# Substitutions in a nanobody against sirohydrochlorin nickelochelatase

The target was sirohydrochlorin nickelochelatase from Methanomicrobium, possibly a single domain of it.

Target sequence: MSKTGFLLVGHGSTKPYNKQLIENTAKLIAQKEKDYIVKCAFMENSTPSIPEIIDTFRSEDIDKMLVVPLFLARGVHIDVDIPEILGIPECGHKGTFKTAKGEVPLVFASPIGDNPMLADLMISSAKNALKEYL

Starting nanobody, numbered sequentially like the target: DVQLQESGGGSVQAGGSLTLSCTASGLDLKYENVGWYRQAPGKERELIATISAIDNTNYKDSVQGRFIITRDNTGDNTKSTVTLQMNRLKPEDTAVYYCNTRDPGDGTETWGQGTRVTVSS

Modelled complex:
């Protein structure tokens, strides 16, 4: 049964914390979704980059390739840079991905954006801070 | 220090073919977005072909089916070459051809010096 390629993209940082967050999130995604082959990439300062890692999906048995940004909102990386890397139009979300078995759909997800769960996470962070530091 | 160098330009009769090459120093083109632009006399520089950092290609309608952009990663060092195979050349293809790269992280652009292509009737 063919799986789904899932590339989780972080911004990257000269500090280790963004990379640790992205890798830990990818691990949780893989635990929750057994049909996903999950890997990580970074835009800046951290390795691997999108081009470096996405090639490793070409030999996997996938029928679609997802590129998912762990970004809060739209910006230059979302609207311009990642689309250009993927060879899709600016602000675009749909393309193709060459695999050893042929071309499959490539889908570039929107950032988190105006998601109600973001409010829940912010409230949780506030409650944890009050408990721990007050 | 990043520099791009185009090569392969020259004169050819209509219907002929040329292959342009783009190489870089101070940068490996393996994972770069690379574009070919051209500028005809008295015209604005125009984008005609791109190869994305993940090897997806796009072409301007005026060259689609005649021009082929490719990336070759088989060199001994870390350098890759991007080529533009130009087939069935027409006089309107006469221009100076430039390669350009854009850093996928910060969007920084680098341009080559250009190579002249002349297509005679």
């Amino acid at each position: 049964m063919s799986k789904t390629g899932f590339l989780l993209v972080g911004h990257g940082s000269t500090k280790p914390y963004n990379k640790q967050l992205i890798e830990n999130t990818a691990k949780l995604i893989a635990q929750k979704e057994k049909d996903y082959i999950v890997k990580c990439a970074f835009m800046e300062n951290s390795t691997p980059s999108i081009p470096e890692i996405i090639d490793t999906f070409r030999s996997e048995d996938i029928d679609k390739m997802l590129v998912v940004p762990l970004f809060l909102a739209r910006g230059v990386h979302i609207d311009v840079d990642i689309p250009e890397i993927l060879g899709i139009p600016e602000c675009g979300h749909k393309g193709t991905f060459k695999t050893a078995k042929g071309e499959v759909p490539l889908v570039f997800a929107s950032p988190i954006g105006d998601n109600p769960m973001l409010a829940d996470l912010m409230i949780s962070s506030a409650k944890n801070a009050l408990k721990e530091y007050l | 220090d990043v520099q791009l160098q185009e090569s392969g330009g020259g004169s050819v009769q209509a219907g002929g073919s040329l292959t342009l090459s783009c190489t870089a120093s101070g940068l490996d083109l393996k994972y770069e977005n690379v574009g070919w632009y051209r500028q005809a006399p008295g015209k604005e520089r125009e984008l005609i072909a791109t190869i994305s950092a993940i090897d997806n290609t796009n072409y301007k309608d005026s060259v689609q089916g005649r021009f082929i952009i490719t990336r070759d990663n088989t060199g001994d060092n870390t350098k890759s070459t991007v080529t533009l195979q130009m087939n069935r050349l027409k006089p309107e293809d006469t221009a100076v051809y430039y390669c350009n790269t854009r850093d996928p992280g910060d969007g920084t652009e680098t341009w080559g010096q250009g190579t002249r292509v002349t297509v005679s009737s």

All structures and binding effects described here were computed, and none was measured.

## Variant 1

Here p.Ala53Leu, p.Ile54Ala and p.Asn56Leu were examined together in CDR2. Predicted binding was greatly diminished. In the parent, binder Ala53 rested against target Pro51 and Ile85, binder Ile54 filled a hydrophobic patch, and binder Asn56 hydrogen-bonded to the backbone of target Leu86 and Thr96. The variant could not be placed reliably, and no substitution could be singled out.

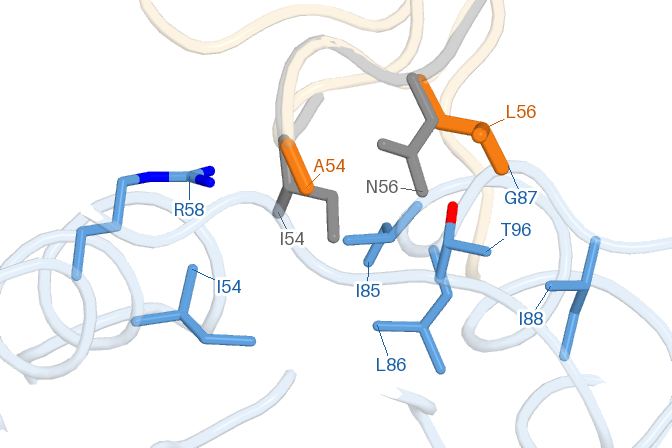
p.Ile54Ala and p.Asn56Leu overlaid on the parent's pose near target Ile85, Leu86 and Thr96, with old side chains gray, new ones orange and target residues blue. These views use one predicted model apiece and draw its polar contacts as dashes; the text counts only contacts that most of the models share.

## Variant 2

Introducing p.Asn58Tyr in CDR2 gave a steep decline in predicted binding. Binder Asn58 had hydrogen-bonded to the backbone of target Gly87, in a loop. With tyrosine the binding mode became uncertain, perhaps because a bulky ring cannot reproduce the short amide's geometry.

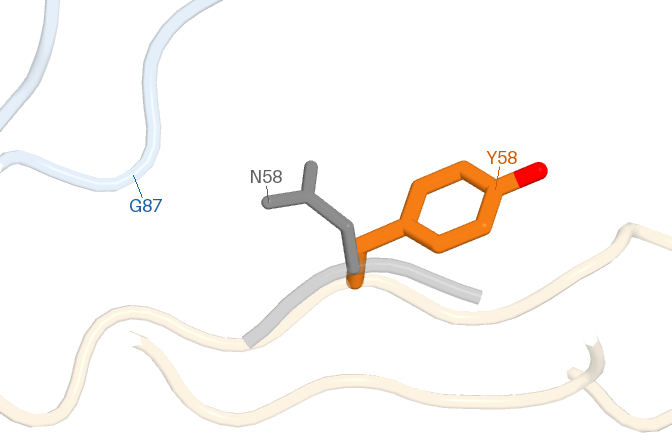
p.Asn58Tyr beside target Gly87.

## Variant 3

Introduced into this binder, p.Ala53Pro, p.Asn58Asp and p.Pro104Ile were a major setback for predicted binding. Binder Ala53 and CDR3's Pro104 had both leaned on target Ile85, while binder Asn58 held target Gly87. No dependable complex emerged. Altered loop shapes or the loss of the amide donor could each have contributed.

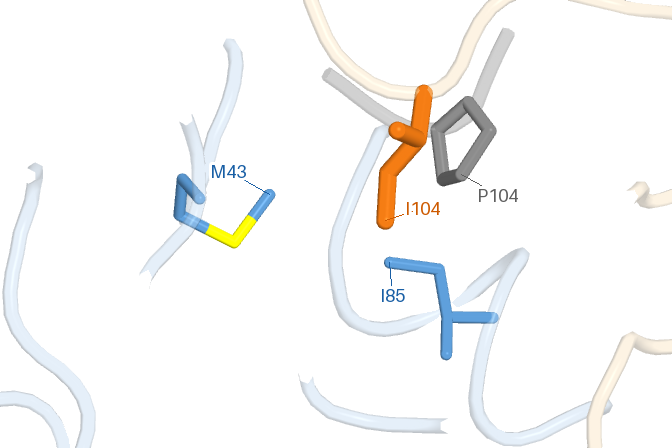
p.Pro104Ile overlaid on the parent's pose near target Met43 and Ile85.

## Variant 4

Here p.Ile54Leu was examined alone. Modelled binding was sharply diminished. Binder Ile54 had nestled among the target's helical Pro51, Ile54, Ile85 and Leu86, its backbone hydrogen-bonding to target Arg58 and the Ile85 backbone. Leucine is similarly hydrophobic but yielded no reliable placement, suggesting that isoleucine's branching pattern mattered.

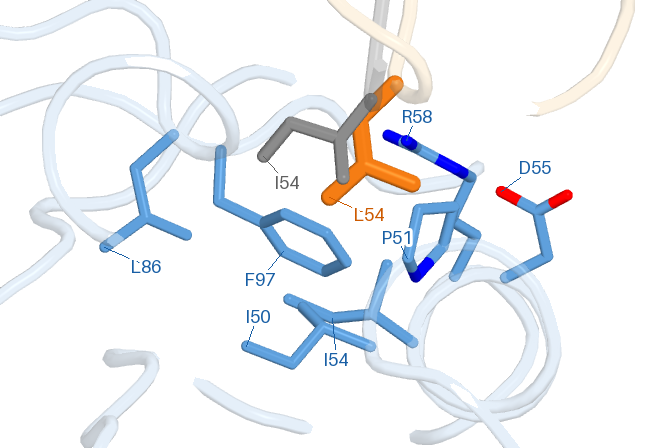
p.Ile54Leu overlaid on the parent's pose near target Pro51, Ile54 and Leu86.

## Variant 5

Introducing p.Ile54Met, p.Gly105Ala and p.Asp106Glu brought a large decline in predicted binding. In CDR3, Gly105 had only grazed target Glu44 and His77, and Asp106 had no lasting contact. Flexible methionine in the hydrophobic patch was therefore a plausible, though unisolated, cause of the uncertain docking.

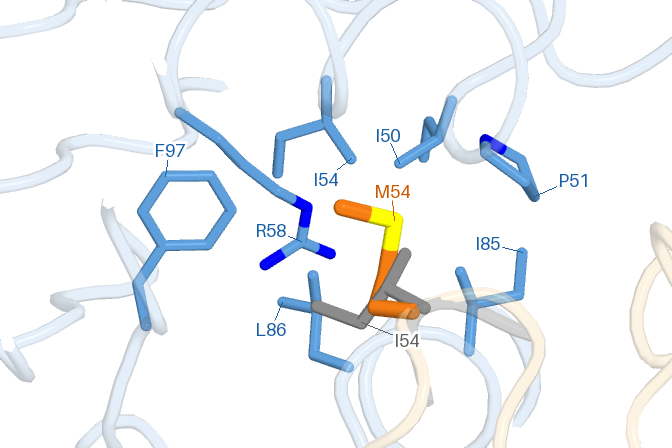
p.Ile54Met overlaid on the parent's pose near target Pro51, Ile85 and Leu86.

## Variant 6

Introduced together, p.Asn33Thr, p.Ser52Ala and p.Thr57Ile were an improvement for predicted binding. In CDR1, Thr33 kept asparagine's contact with target Glu84 and added a hydrogen bond to its backbone. In CDR2, Ala52 gave up serine's bond to the target Ile85 backbone and only brushed that stretch, while binder Ala53 gained a backbone-to-backbone bond with Ile85. Binder Asn56 lost its bond to target Leu86, and position 57 had no stable contact before or after.

Smaller side chains may have let the loops settle against the helix, although no substitution could be credited individually. This variant became the parent.

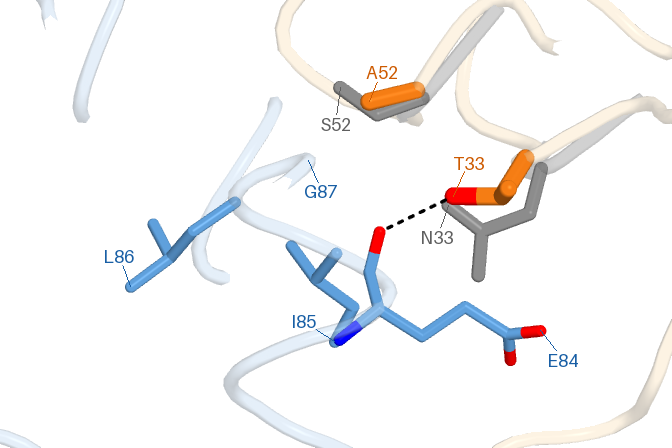
p.Ser52Ala and p.Asn33Thr beside target Glu84, Ile85, Leu86 and Gly87.

## Variant 7

Here p.Gly105Ser, p.Thr108Ile and p.Glu109Gln were examined in CDR3. Predicted binding was diminished. Ser105 pressed against target Glu44, which glycine had merely skimmed, but binder Pro104 lost its contact with target Ile85. Positions 108 and 109 still made no persistent contact. The loop may have traded useful hydrophobic packing for a poorer interaction.

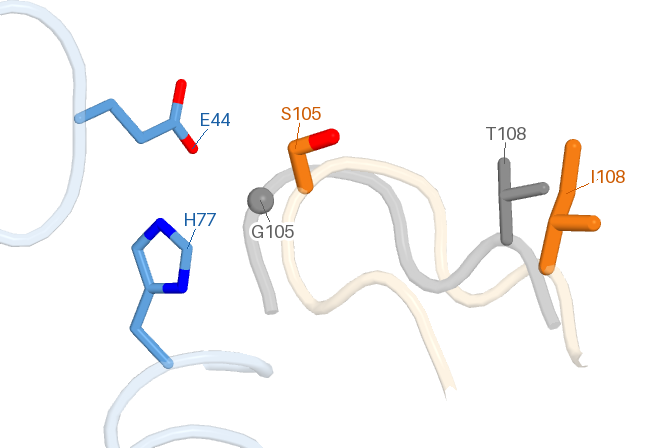
p.Gly105Ser and p.Thr108Ile, with target Glu44 and His77.

## Variant 8

Introducing p.Pro104Glu produced a severe decline in modelled binding. Binder Pro104 had lain against target Asp81 and Ile85, with a backbone hydrogen bond to target His77. Glutamate left the complex poorly defined, plausibly because it removed a rigid nonpolar ring and brought negative charge near Asp81.

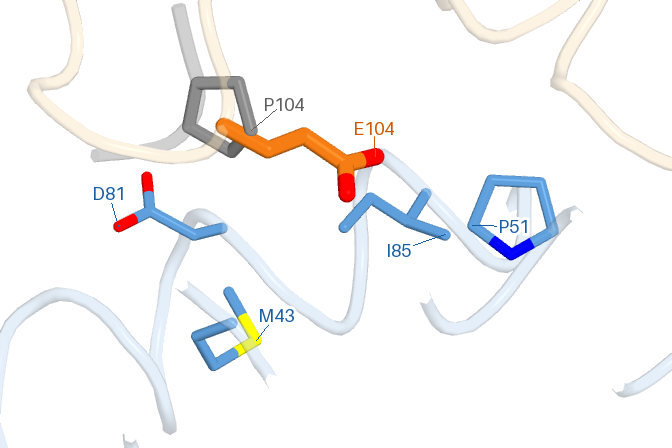
p.Pro104Glu overlaid on the parent's pose near target Asp81 and Ile85.

## Variant 9

Introduced into this binder, p.Thr33Tyr was a large setback for predicted binding. Tyrosine still touched target Glu84 but lacked threonine's hydrogen bond to its backbone. Binder Ala53 also lost its bond to target Ile85, while binder Asn56 regained one to target Leu86. The ring probably displaced the loops from their closer fit.

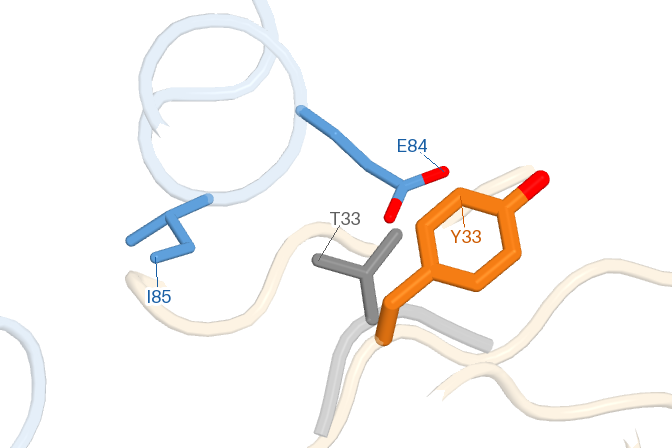
p.Thr33Tyr beside target Glu84 and Ile85.

## Variant 10

Here p.Asn56Leu was examined alone. Expected binding was greatly diminished, and the variant found no convincing position. Binder Asn56 had hydrogen-bonded to the backbone of Thr96, in a target strand. Leucine is similar in size, but its side chain cannot make that bond, which likely explained the loss.

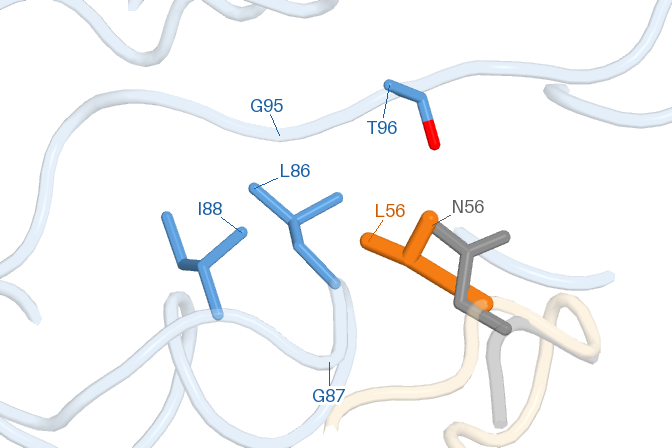
p.Asn56Leu near target Leu86, Gly87 and Thr96.

## Variant 11

Introducing p.Ala52Val, p.Ile54Leu and p.Gly105Pro led to a steep decline in predicted binding, with no reliable docking. Binder Ala52 and Gly105 had made only glancing contacts. Leucine in place of binder Ile54 had already disrupted the hydrophobic fit in the starting design and may have sufficed here.

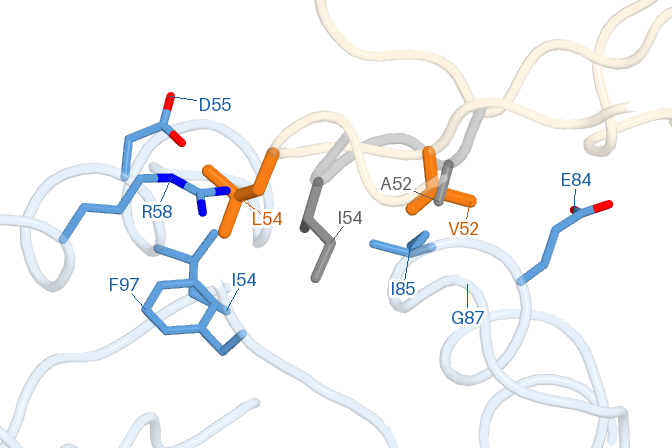
p.Ile54Leu and p.Ala52Val overlaid on the parent's pose near target Ile54, Glu84 and Ile85.

## Variant 12

Introduced together, p.Thr33Asp, p.Ala52Asn and p.Ile54Tyr were a severe setback for modelled binding. Aspartate put a negative charge where threonine had bonded to target Glu84, and the other substitutions added bulk near target Ile85. Repulsion or crowding could explain why the complex remained unresolved.

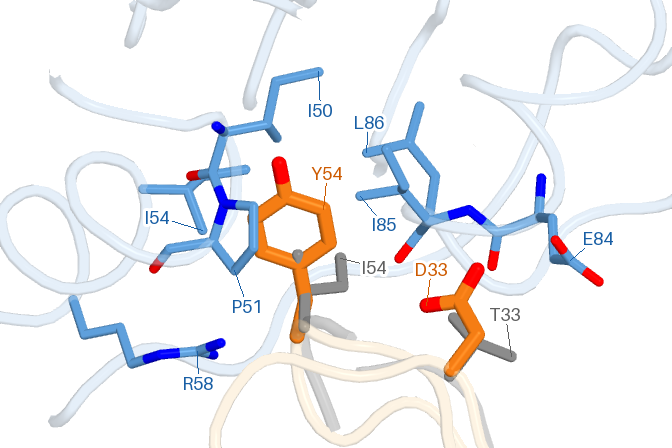
p.Ile54Tyr and p.Thr33Asp overlaid on the parent's pose near target Pro51, Glu84 and Ile85.

## Variant 13

Here p.Asn58Glu was examined. Predicted binding was sharply diminished, and the binding mode was unclear. Glutamate is longer than asparagine and cannot normally donate a hydrogen bond. As with tyrosine, losing the amide's bond to the target Gly87 backbone was the likely cause.

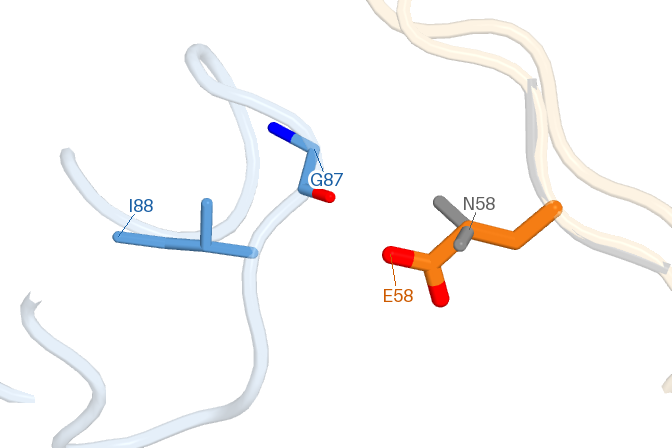
p.Asn58Glu overlaid on the parent's pose near target Gly87 and Ile88.

## Variant 14

Introducing p.Tyr31His, p.Asn56Arg and p.Arg102Lys gave a large decline in expected binding. Binder Tyr31 had covered target Pro51 and Glu52, Asn56 had held target Thr96, and Arg102 had formed salt bridges with target Asp81 and Glu84. Lysine keeps the charge but spans neighbouring carboxylates less readily. No trustworthy placement resulted, and the individual effects were inseparable.

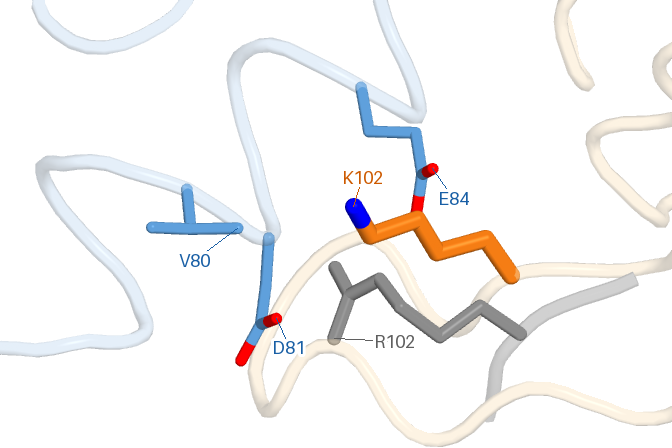
p.Arg102Lys overlaid on the parent's pose near target Asp81 and Glu84.

## Variant 15

Introduced into this binder, p.Ala53Val, p.Asn56Asp and p.Gly105Arg were a major setback for predicted binding. Valine added bulk where alanine met target Pro51 and Ile85, and aspartate removed the amide that had bonded to target Thr96. Arginine might have suited nearby target Glu44, but the uncertain model left that open.

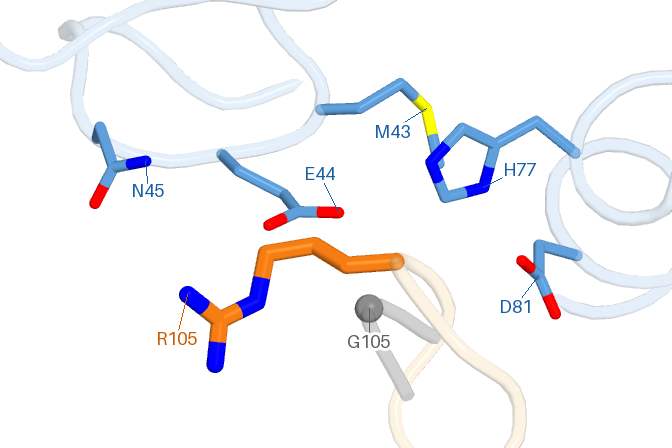
p.Gly105Arg overlaid on the parent's pose near target Glu44, His77 and Asp81.

## Variant 16

Here p.Thr33Asp, p.Asn58Glu and p.Pro104Gly were examined. Modelled binding was greatly diminished, without a well-defined complex. The replaced residues had engaged target Glu84, Gly87 and Ile85, respectively. Glutamate at 58 had been damaging alone, so the cost of the other substitutions was unknown.

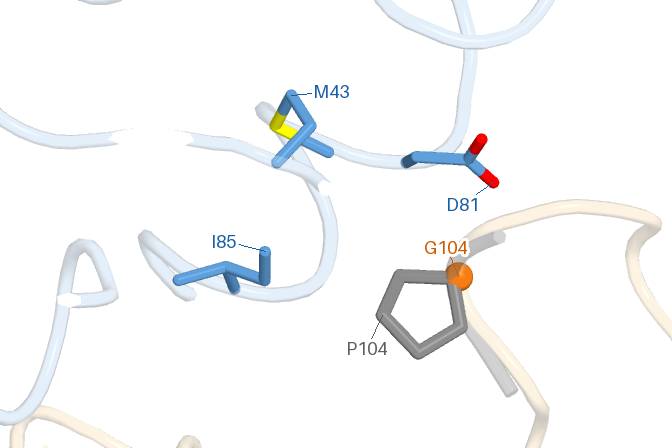
p.Pro104Gly overlaid on the parent's pose near target Met43, Asp81 and Ile85.

## Variant 17

Introducing p.Ala52Ser, p.Asn56Ser and p.Gly105Ser caused a steep decline in predicted binding. Serine at 52 or 105 had been compatible with docking earlier, yet this variant could not be placed securely. Suspicion therefore fell on binder Ser56, possibly too short to reach target Thr96.

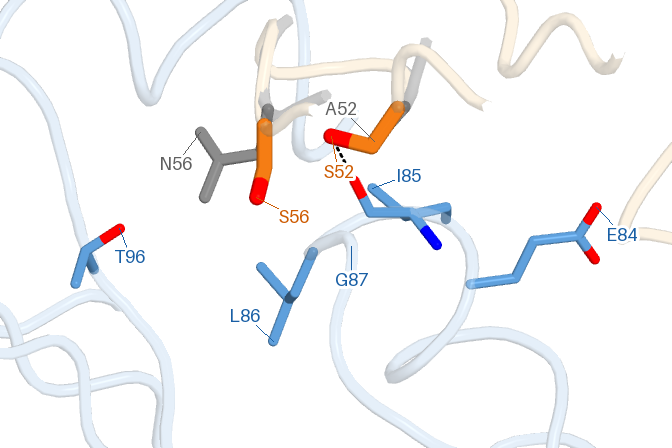
p.Ala52Ser and p.Asn56Ser near target Ile85, Leu86 and Thr96.

## Variant 18

Introduced into CDR1, p.Glu32Arg was an improvement for predicted binding. Neither side chain made a lasting contact with the target, so contacts did not explain the gain. The charge reversal may have complemented the acidic target surface from a distance. The substitution was kept.

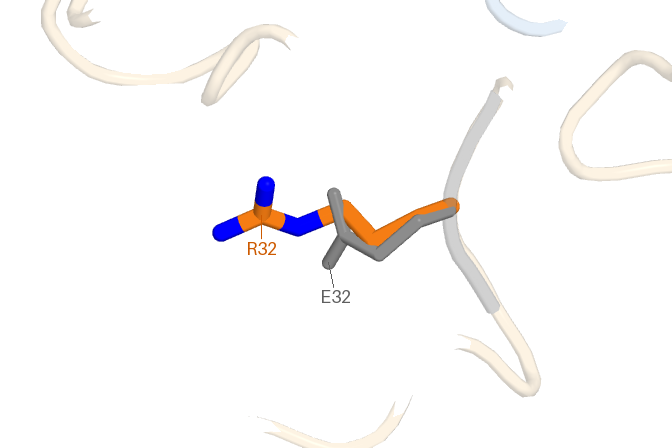
p.Glu32Arg, with no target residue close enough to be drawn.

## The resulting design

Variant 18 was the best design overall, carrying p.Glu32Arg, p.Asn33Thr, p.Ser52Ala and p.Thr57Ile. Its predicted binding was far better than the starting nanobody's, and its interface was modelled with confidence.

Final sequence: DVQLQESGGGSVQAGGSLTLSCTASGLDLKYRTVGWYRQAPGKERELIATIAAIDNINYKDSVQGRFIITRDNTGDNTKSTVTLQMNRLKPEDTAVYYCNTRDPGDGTETWGQGTRVTVSS

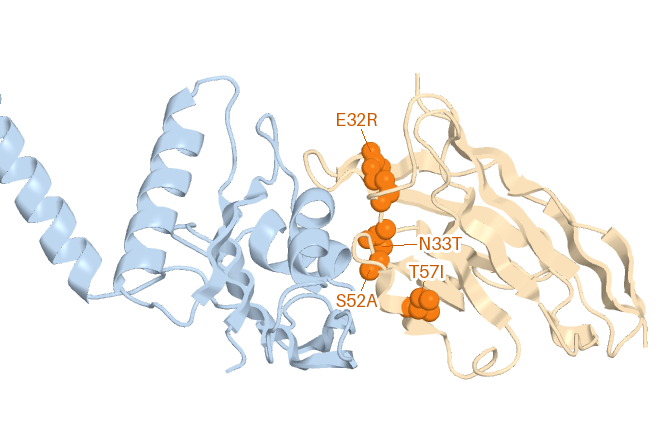
The final complex, with the target pale blue, the binder pale orange and side chains that differ from the start as orange spheres.

## What the predictions favored

The modelled interface centred on the target's hydrophobic Pro51, Ile54, Ile85 and Leu86. The predictions favored isoleucine at binder position 54, where even leucine was costly, beside a small Ala53 bonded to the target backbone. Binder Tyr31 covered target Pro51 and Glu52, though it was never varied alone.

Around that patch, the predictions favored short hydrogen-bonding side chains: binder Thr33 for the target Glu84 backbone, Asn56 for target Thr96 and Asn58 for target Gly87. At the acidic Asp81 and Glu84, binder Arg102 supplied salt bridges, with Pro104 lying against target Asp81 and Ile85. Arginine was preferred to glutamate at binder position 32, while Ala52 and Ile57 were supported only in combination with Thr33.

The predictions argued against tyrosine at binder position 33 or 58, glutamate at 58 or 104, and leucine at 54 or 56. Overall, they favored preserving the hydrophobic fit and its bordering amides, with compact side chains against the target backbone.